Student: The target is a Bro-N domain-containing protein, with this sequence: MATNEYTLAVFQGKNIRRIWNNTGWYFSVIDIVEVLTESTNPRNYWSMLKKRESEQGVELSTNCVQLKLQSSDGKYYETDCANTEGIFRIIQSIPSPKAEPFKLWLAKVGYERVQEIENPELAQKRMKELYQAKGYSEDWRQVLYSLIPFSIA

The starting design is a 70-residue minibinder: SEEEEREAMELIEKVTPRLFEMIENGDDSDELLEEPFEELDEDYPEYPDMVAALRVFVIILRSEAEAERQ

Co-folded model of the target and the binder:
Amino acid sequence: MATNEYTLAVFQGKNIRRIWNNTGWYFSVIDIVEVLTESTNPRNYWSMLKKRESEQGVELSTNCVQLKLQSSDGKYYETDCANTEGIFRIIQSIPSPKAEPFKLWLAKVGYERVQEIENPELAQKRMKELYQAKGYSEDWRQVLYSLIPFSIA
Amino acid sequence: SEEEEREAMELIEKVTPRLFEMIENGDDSDELLEEPFEELDEDYPEYPDMVAALRVFVIILRSEAEAERQ
Repeated sequence: MATNEYTLAVFQGKNIRRIWNNTGWYFSVIDIVEVLTESTNPRNYWSMLKKRESEQGVELSTNCVQLKLQSSDGKYYETDCANTEGIFRIIQSIPSPKAEPFKLWLAKVGYERVQEIENPELAQKRMKELYQAKGYSEDWRQVLYSLIPFSIA
Repeated sequence: SEEEEREAMELIEKVTPRLFEMIENGDDSDELLEEPFEELDEDYPEYPDMVAALRVFVIILRSEAEAERQ
């Protein structure tokens, strides 16, 4: 279990399968959809979401790769997986009226956070530009800085 | 509407800095993160979709922080 490429990321009874794929973690999209929507049929939900967004010119599948993950029956099936950036873009597309401002904020910050993990100097430059150009509140700036995993030492 | 957007922004501004700081500092065990989420459920019961998004956010960021330690 500890040596498998796939593992469960568990938090508060919510399980999201993840697999390390050369460049980083990839997460099961249907598991994300299940946690976000509490759908009884997350596979169908995901299929309809891809179709709806494609009709609007947004191809969510470009954020995905097919990887074999273990299902509850112990067998391995190809399933759509996405890295952190891809998941945050998918979250943005899920309708959630009361949470919409947060989901838009999360998608933007998460997307920028992924790029900043790969290049910490971009994180500092982007944060300065966001604060100066966008006029974010002090709380916004504090939140954005806390997302940067700087090893400055 | 406008009032709902204001409430959502207040929630973001009050809760997310605490969660991000905890994860960045490595104080992100399930036991430590339980209290902020219990507060969310009690204080903001009308925002279950936002709480669900925060759970996903925690899972992803902890995974990334774990990978960066290696």

What site does it occupy?

Tutor: A largely hydrophobic surface of helices and strands. Binder helix 3 lies along the target's F27, L36, F88 and F102, helix 1 meets the target's P101 and W105, and helix 2 covers the target's F11 and Q12. All structures and outcomes here are computed, with binding predicted from a model's rating of the interface rather than measured.

Student: How does the candidate E13Q/A53F fare?

Tutor: It scores above the start and becomes the reference, the design that further edits build on. Binder A53, in helix 3, touches only the target's F102, whereas F53 also reaches L36, I91, S96, A99 and K103. Position 13, in helix 1, has no steady contact either way. The ring probably fills a mostly nonpolar pocket, though the paired edits prevent separate credit.

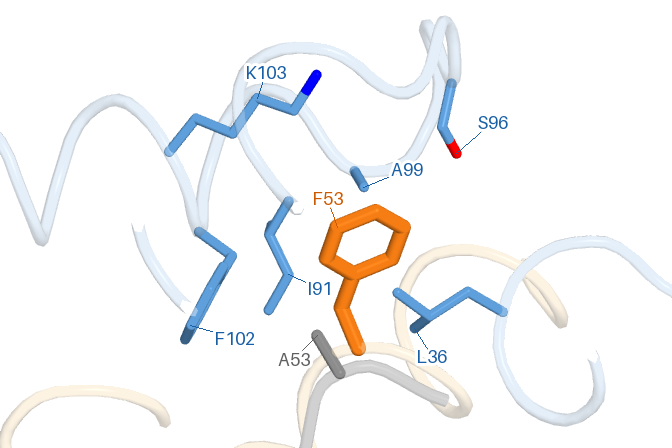
A53F beside target L36, I91 and F102, with the old side chain gray, the new one orange and target residues blue. In every panel, a dashed line is a polar contact in that particular model; a bond that most other predictions lack is treated as absent in the text.

Student: What about F20W/L54E?

Tutor: Predicted affinity falls sharply. In the reference, binder F20 rests against the target's W105 and W140, and binder L54 grazes the target's F102. The candidate cannot be placed reliably, so its contacts are unknown. A charge beside an aromatic patch may be costly, as may the bulkier ring.

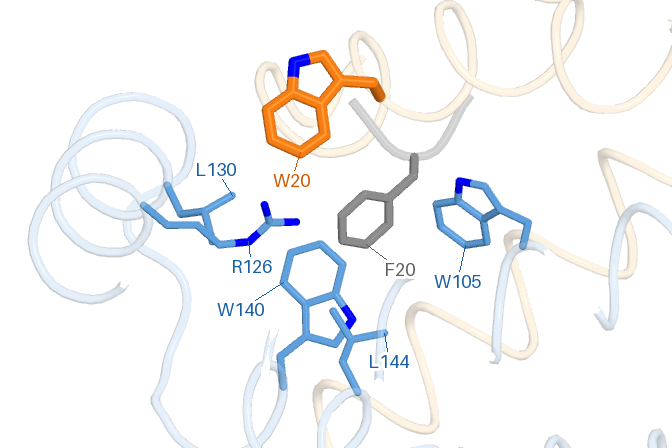
F20W laid onto the earlier pose, near target W105 and W140.

Student: And M50L/I60V?

Tutor: It is superior by the score, and both edits are kept. Binder position 50 stays in light contact with the target's K98 and A99, trading P101 for F102. Binder V60 retains the target's F27, T84 and F88 but loses I87. Both side chains remain hydrophobic, and the contacts offer no clear reason for the gain.

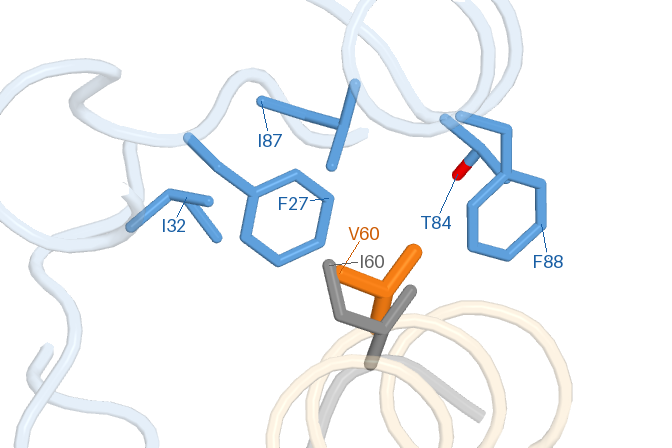
I60V among target F27, T84, I87 and F88.

Student: What does P17A/E68L do?

Tutor: It scores below the reference. Binder P17 lies against the target's W105, a contact that A17 lacks here. Position 68 has no steady partner before or after, so leucine may just add exposed hydrophobic surface. Elsewhere, binder E34 loses its hydrogen bond to the target's Q12.

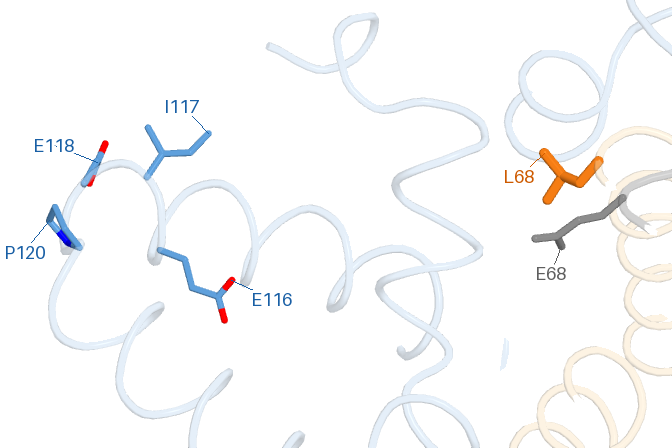
E68L with target E116, I117, E118 and P120.

Student: How about P17M/A65I?

Tutor: Predicted affinity falls. Binder M17 gives up the target's W105 and only brushes V143, while I65 grazes the target's L147 where alanine had no partner. The binder shifts, and these marginal contacts apparently do not repay the losses.

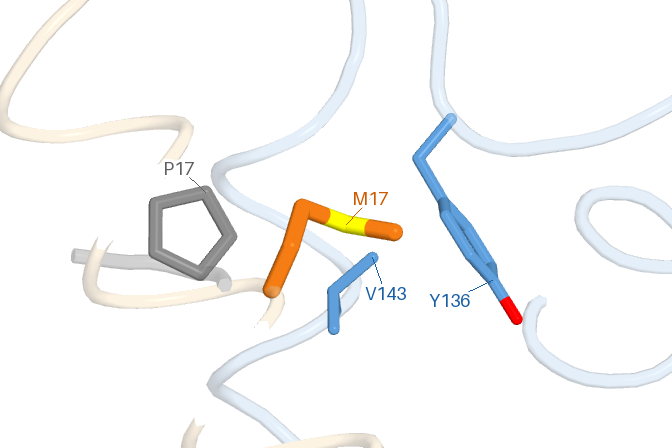
P17M near target Y136 and V143, with the old binder laid onto the new pose.

Student: And A67Y/E68R, at the end of helix 3?

Tutor: That candidate is inferior by the score. Binder Y67 meets the target's W20, as alanine already does, and R68 adds only a glancing contact with the target's S146. The larger side chains seem to buy little, while binder T16 loses the target's F102.

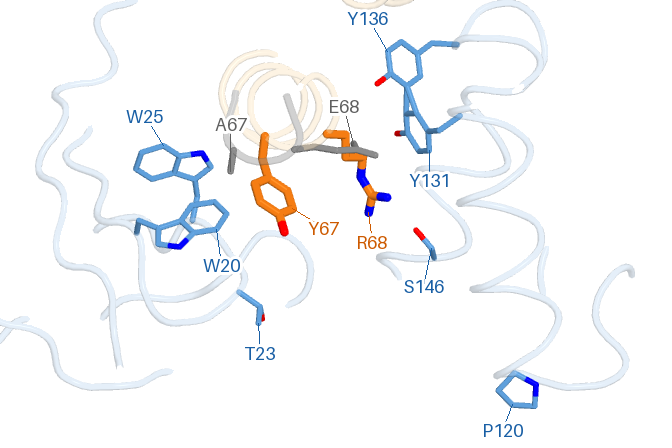
A67Y/E68R with target W20, W25 and S146.

Student: What happens with P17A/E21N?

Tutor: Predicted affinity rises, making this the reference. Here A17 keeps proline's contact with the target's W105, and position 21 remains without a steady partner. Binder Q13 now leans on that tryptophan and hydrogen-bonds to the backbone of the target's P101. Removing proline may let helix 1 settle better, but P17A also appears in a losing pair, so its companion edit matters.

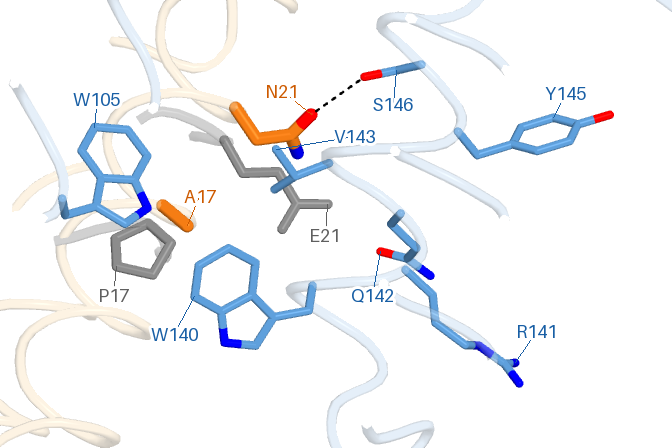
P17A/E21N with target W105, W140 and V143.

Student: How does L50I/E64D compare?

Tutor: It scores below the new reference. Binder I50 keeps the target's A99 and adds F102. D64 still hydrogen-bonds to the target's T84 but no longer nestles against it, perhaps because aspartate is shorter. Binder Q13 also loses its hydrogen bond, and V60 loses the target's F88.

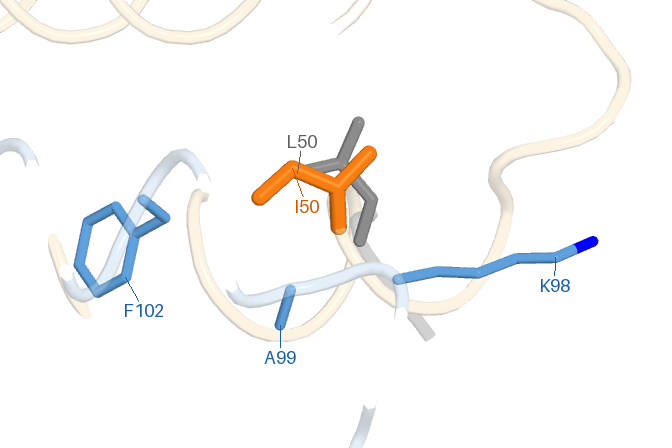
L50I beside target K98, A99 and F102.

Student: And F53M/L54V?

Tutor: By the score, it is inferior. Binder M53 keeps the phenylalanine's partners except the target's S96, and V54 touches the target's F102 as leucine does. With contacts so similar, one possibility is that a flexible chain fills the pocket less snugly than a ring. Valine is also less suited to a helix.

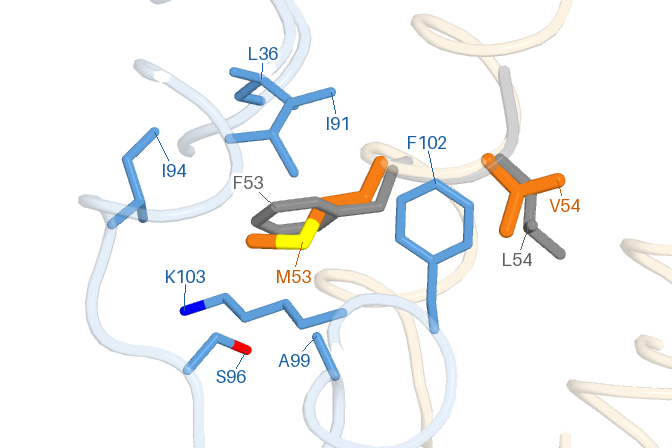
F53M/L54V among target L36, I91, S96 and F102.

Student: What comes of E10P/F20A?

Tutor: A large fall in predicted affinity. Binder A20 loses the target's W105 and merely skims Y136 and L144 in a shifted pose. Position 10 makes no steady contact either way, but proline could distort helix 1, consistent with binder Q13 losing its hold on the target's P101 and W105.

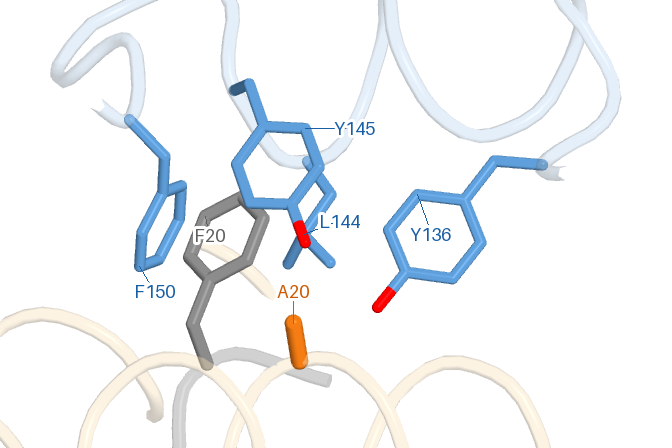
F20A near target Y136 and L144, with the old binder laid onto the new pose.

Student: What about A17K/E24R?

Tutor: It scores far below the reference. Binder K17 leaves the target's W105 for a faint contact with W140. Position 24, previously free, brushes the target's A133, Y136 and S137 as the binder moves. A long, charged side chain may fit poorly where alanine sits close to tryptophan.

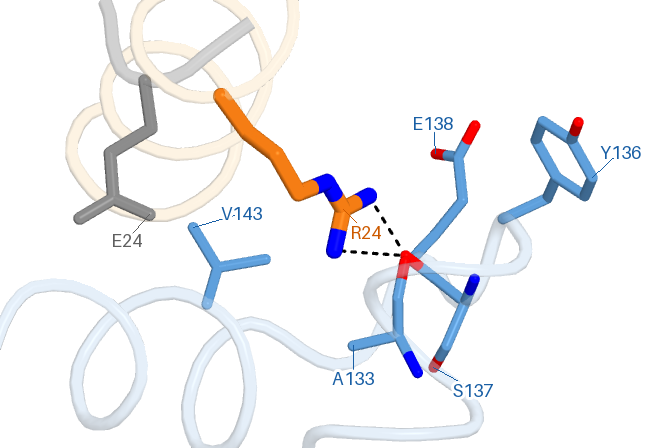
E24R near target A133, Y136 and S137, with the old binder laid onto the new pose.

Student: And F37Q/F57M?

Tutor: It is far inferior by the score. In helix 2, Q37 gains a hydrogen bond to the target's Q12 but loses F11. Binder F57 spans the target's F88, F102, W105 and L106, of which M57 keeps only F102. The pose shifts, suggesting that the new polar bond cannot replace the lost aromatic packing.

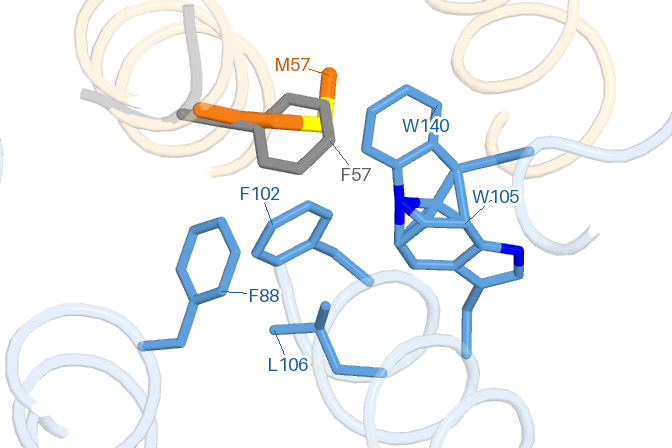
F57M among target F88, F102, W105 and L106.

Student: How does E34R/F53H do?

Tutor: Predicted affinity falls steeply, and no dependable pose emerges. In the reference, binder E34 hydrogen-bonds to the target's Q12, and F53 occupies the pocket around the target's L36 and I91. Arginine might disrupt that bond, and polar histidine probably suits the pocket poorly.

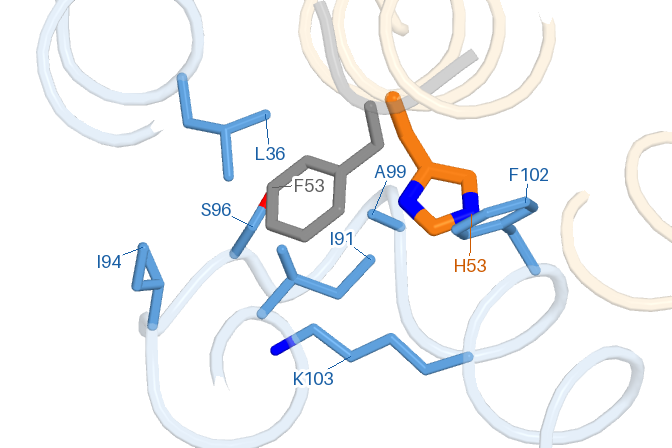
F53H laid onto the earlier pose, among target L36, I91 and F102.

Student: What of L61F/E64D?

Tutor: This candidate scores far below the reference. Binder L61 sits against the target's F88, whereas F61 only grazes L147. D64 touches the target's T84 without the hydrogen bond, and the binder is displaced. E64D accompanies a milder loss alongside L50I, which hints that the ring at 61 fits badly.

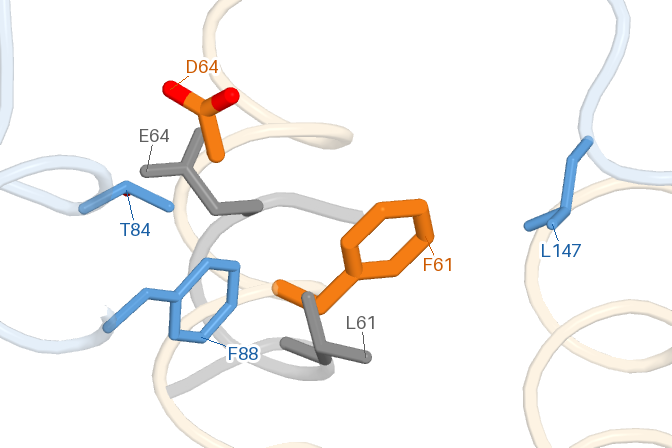
L61F/E64D with target T84, F88 and L147.

Student: And F20E/F37I?

Tutor: Predicted affinity falls a long way. Binder I37 retains the target's F11 and Q12, but E20 loses the target's W105 and lies near E112 in an altered pose. Exchanging aromatic packing for repulsion between negative charges is a plausible cause.

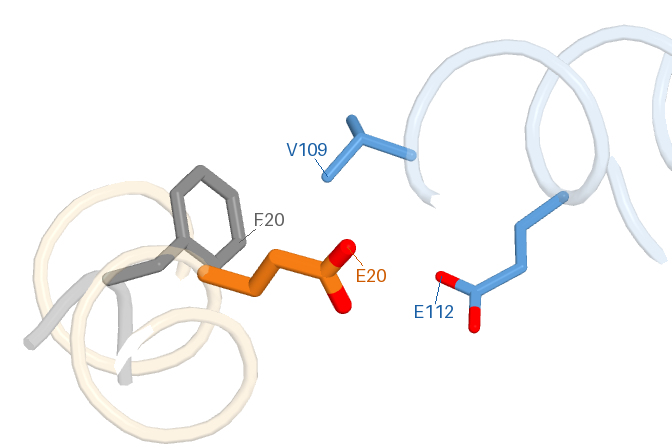
F20E near target V109 and E112, with the old binder laid onto the new pose.

Student: How does F20L/L61H fare?

Tutor: It is inferior by the score. Binder L20 meets the target's V143 instead of W105, while H61 preserves leucine's contact with the target's F88. Binder A17 also loses the tryptophan and Q13 its hydrogen bond, so helix 1 seems less well seated.

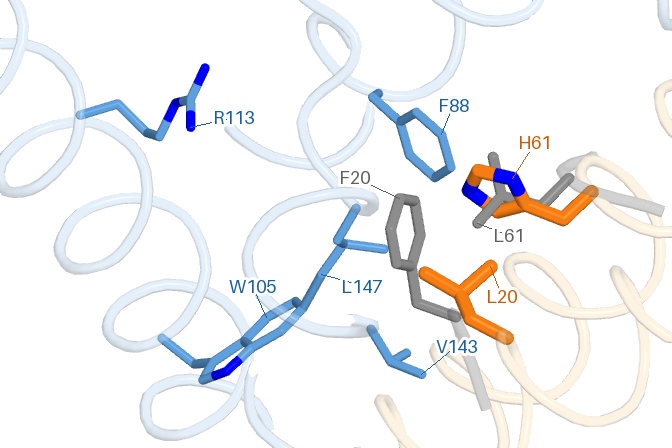
F20L/L61H with target F88, W105 and V143.

Student: Which design is best overall?

Tutor: The one carrying E13Q/P17A/E21N/M50L/A53F/I60V. It scores far above the start, and its interface is predicted with confidence: SEEEEREAMELIQKVTARLFNMIENGDDSDELLEEPFEELDEDYPEYPDLVAFLRVFVIVLRSEAEAERQ

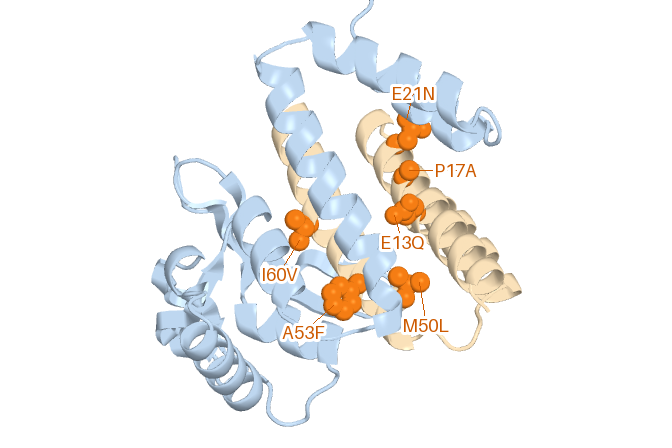
The final complex, with the target pale blue, the binder pale orange and side chains that differ from the start as orange spheres.

Student: So what does this target want from a binder?

Tutor: The predictions favor a hydrophobic face on helix 3. Binder F53 fills the pocket formed by the target's L36, I91, I94 and F102, and binder F57 bridges the target's F88, F102, W105 and L106. Aliphatic residues at 50, 54, 56 and 58 to 61 surround those rings.

On the flanks, they favor binder F37 against the target's F11, and binder F20, a small residue at 17 and Q13 against the target's W105. Polar partners line the edge: binder E34 with target Q12, binder E64 with target T84, and the unedited binder E66 in a salt bridge with target R18.

They disfavor candidates that replace those phenylalanines, put charges at 17, 20 or 54, place proline at 10 or a ring at 61, or shorten E64. Because the edits come in pairs, each preference is an inference. The broader pattern is that light contacts with the target's C-terminal stretch do not appear to compensate for lost packing around its F88 and W105.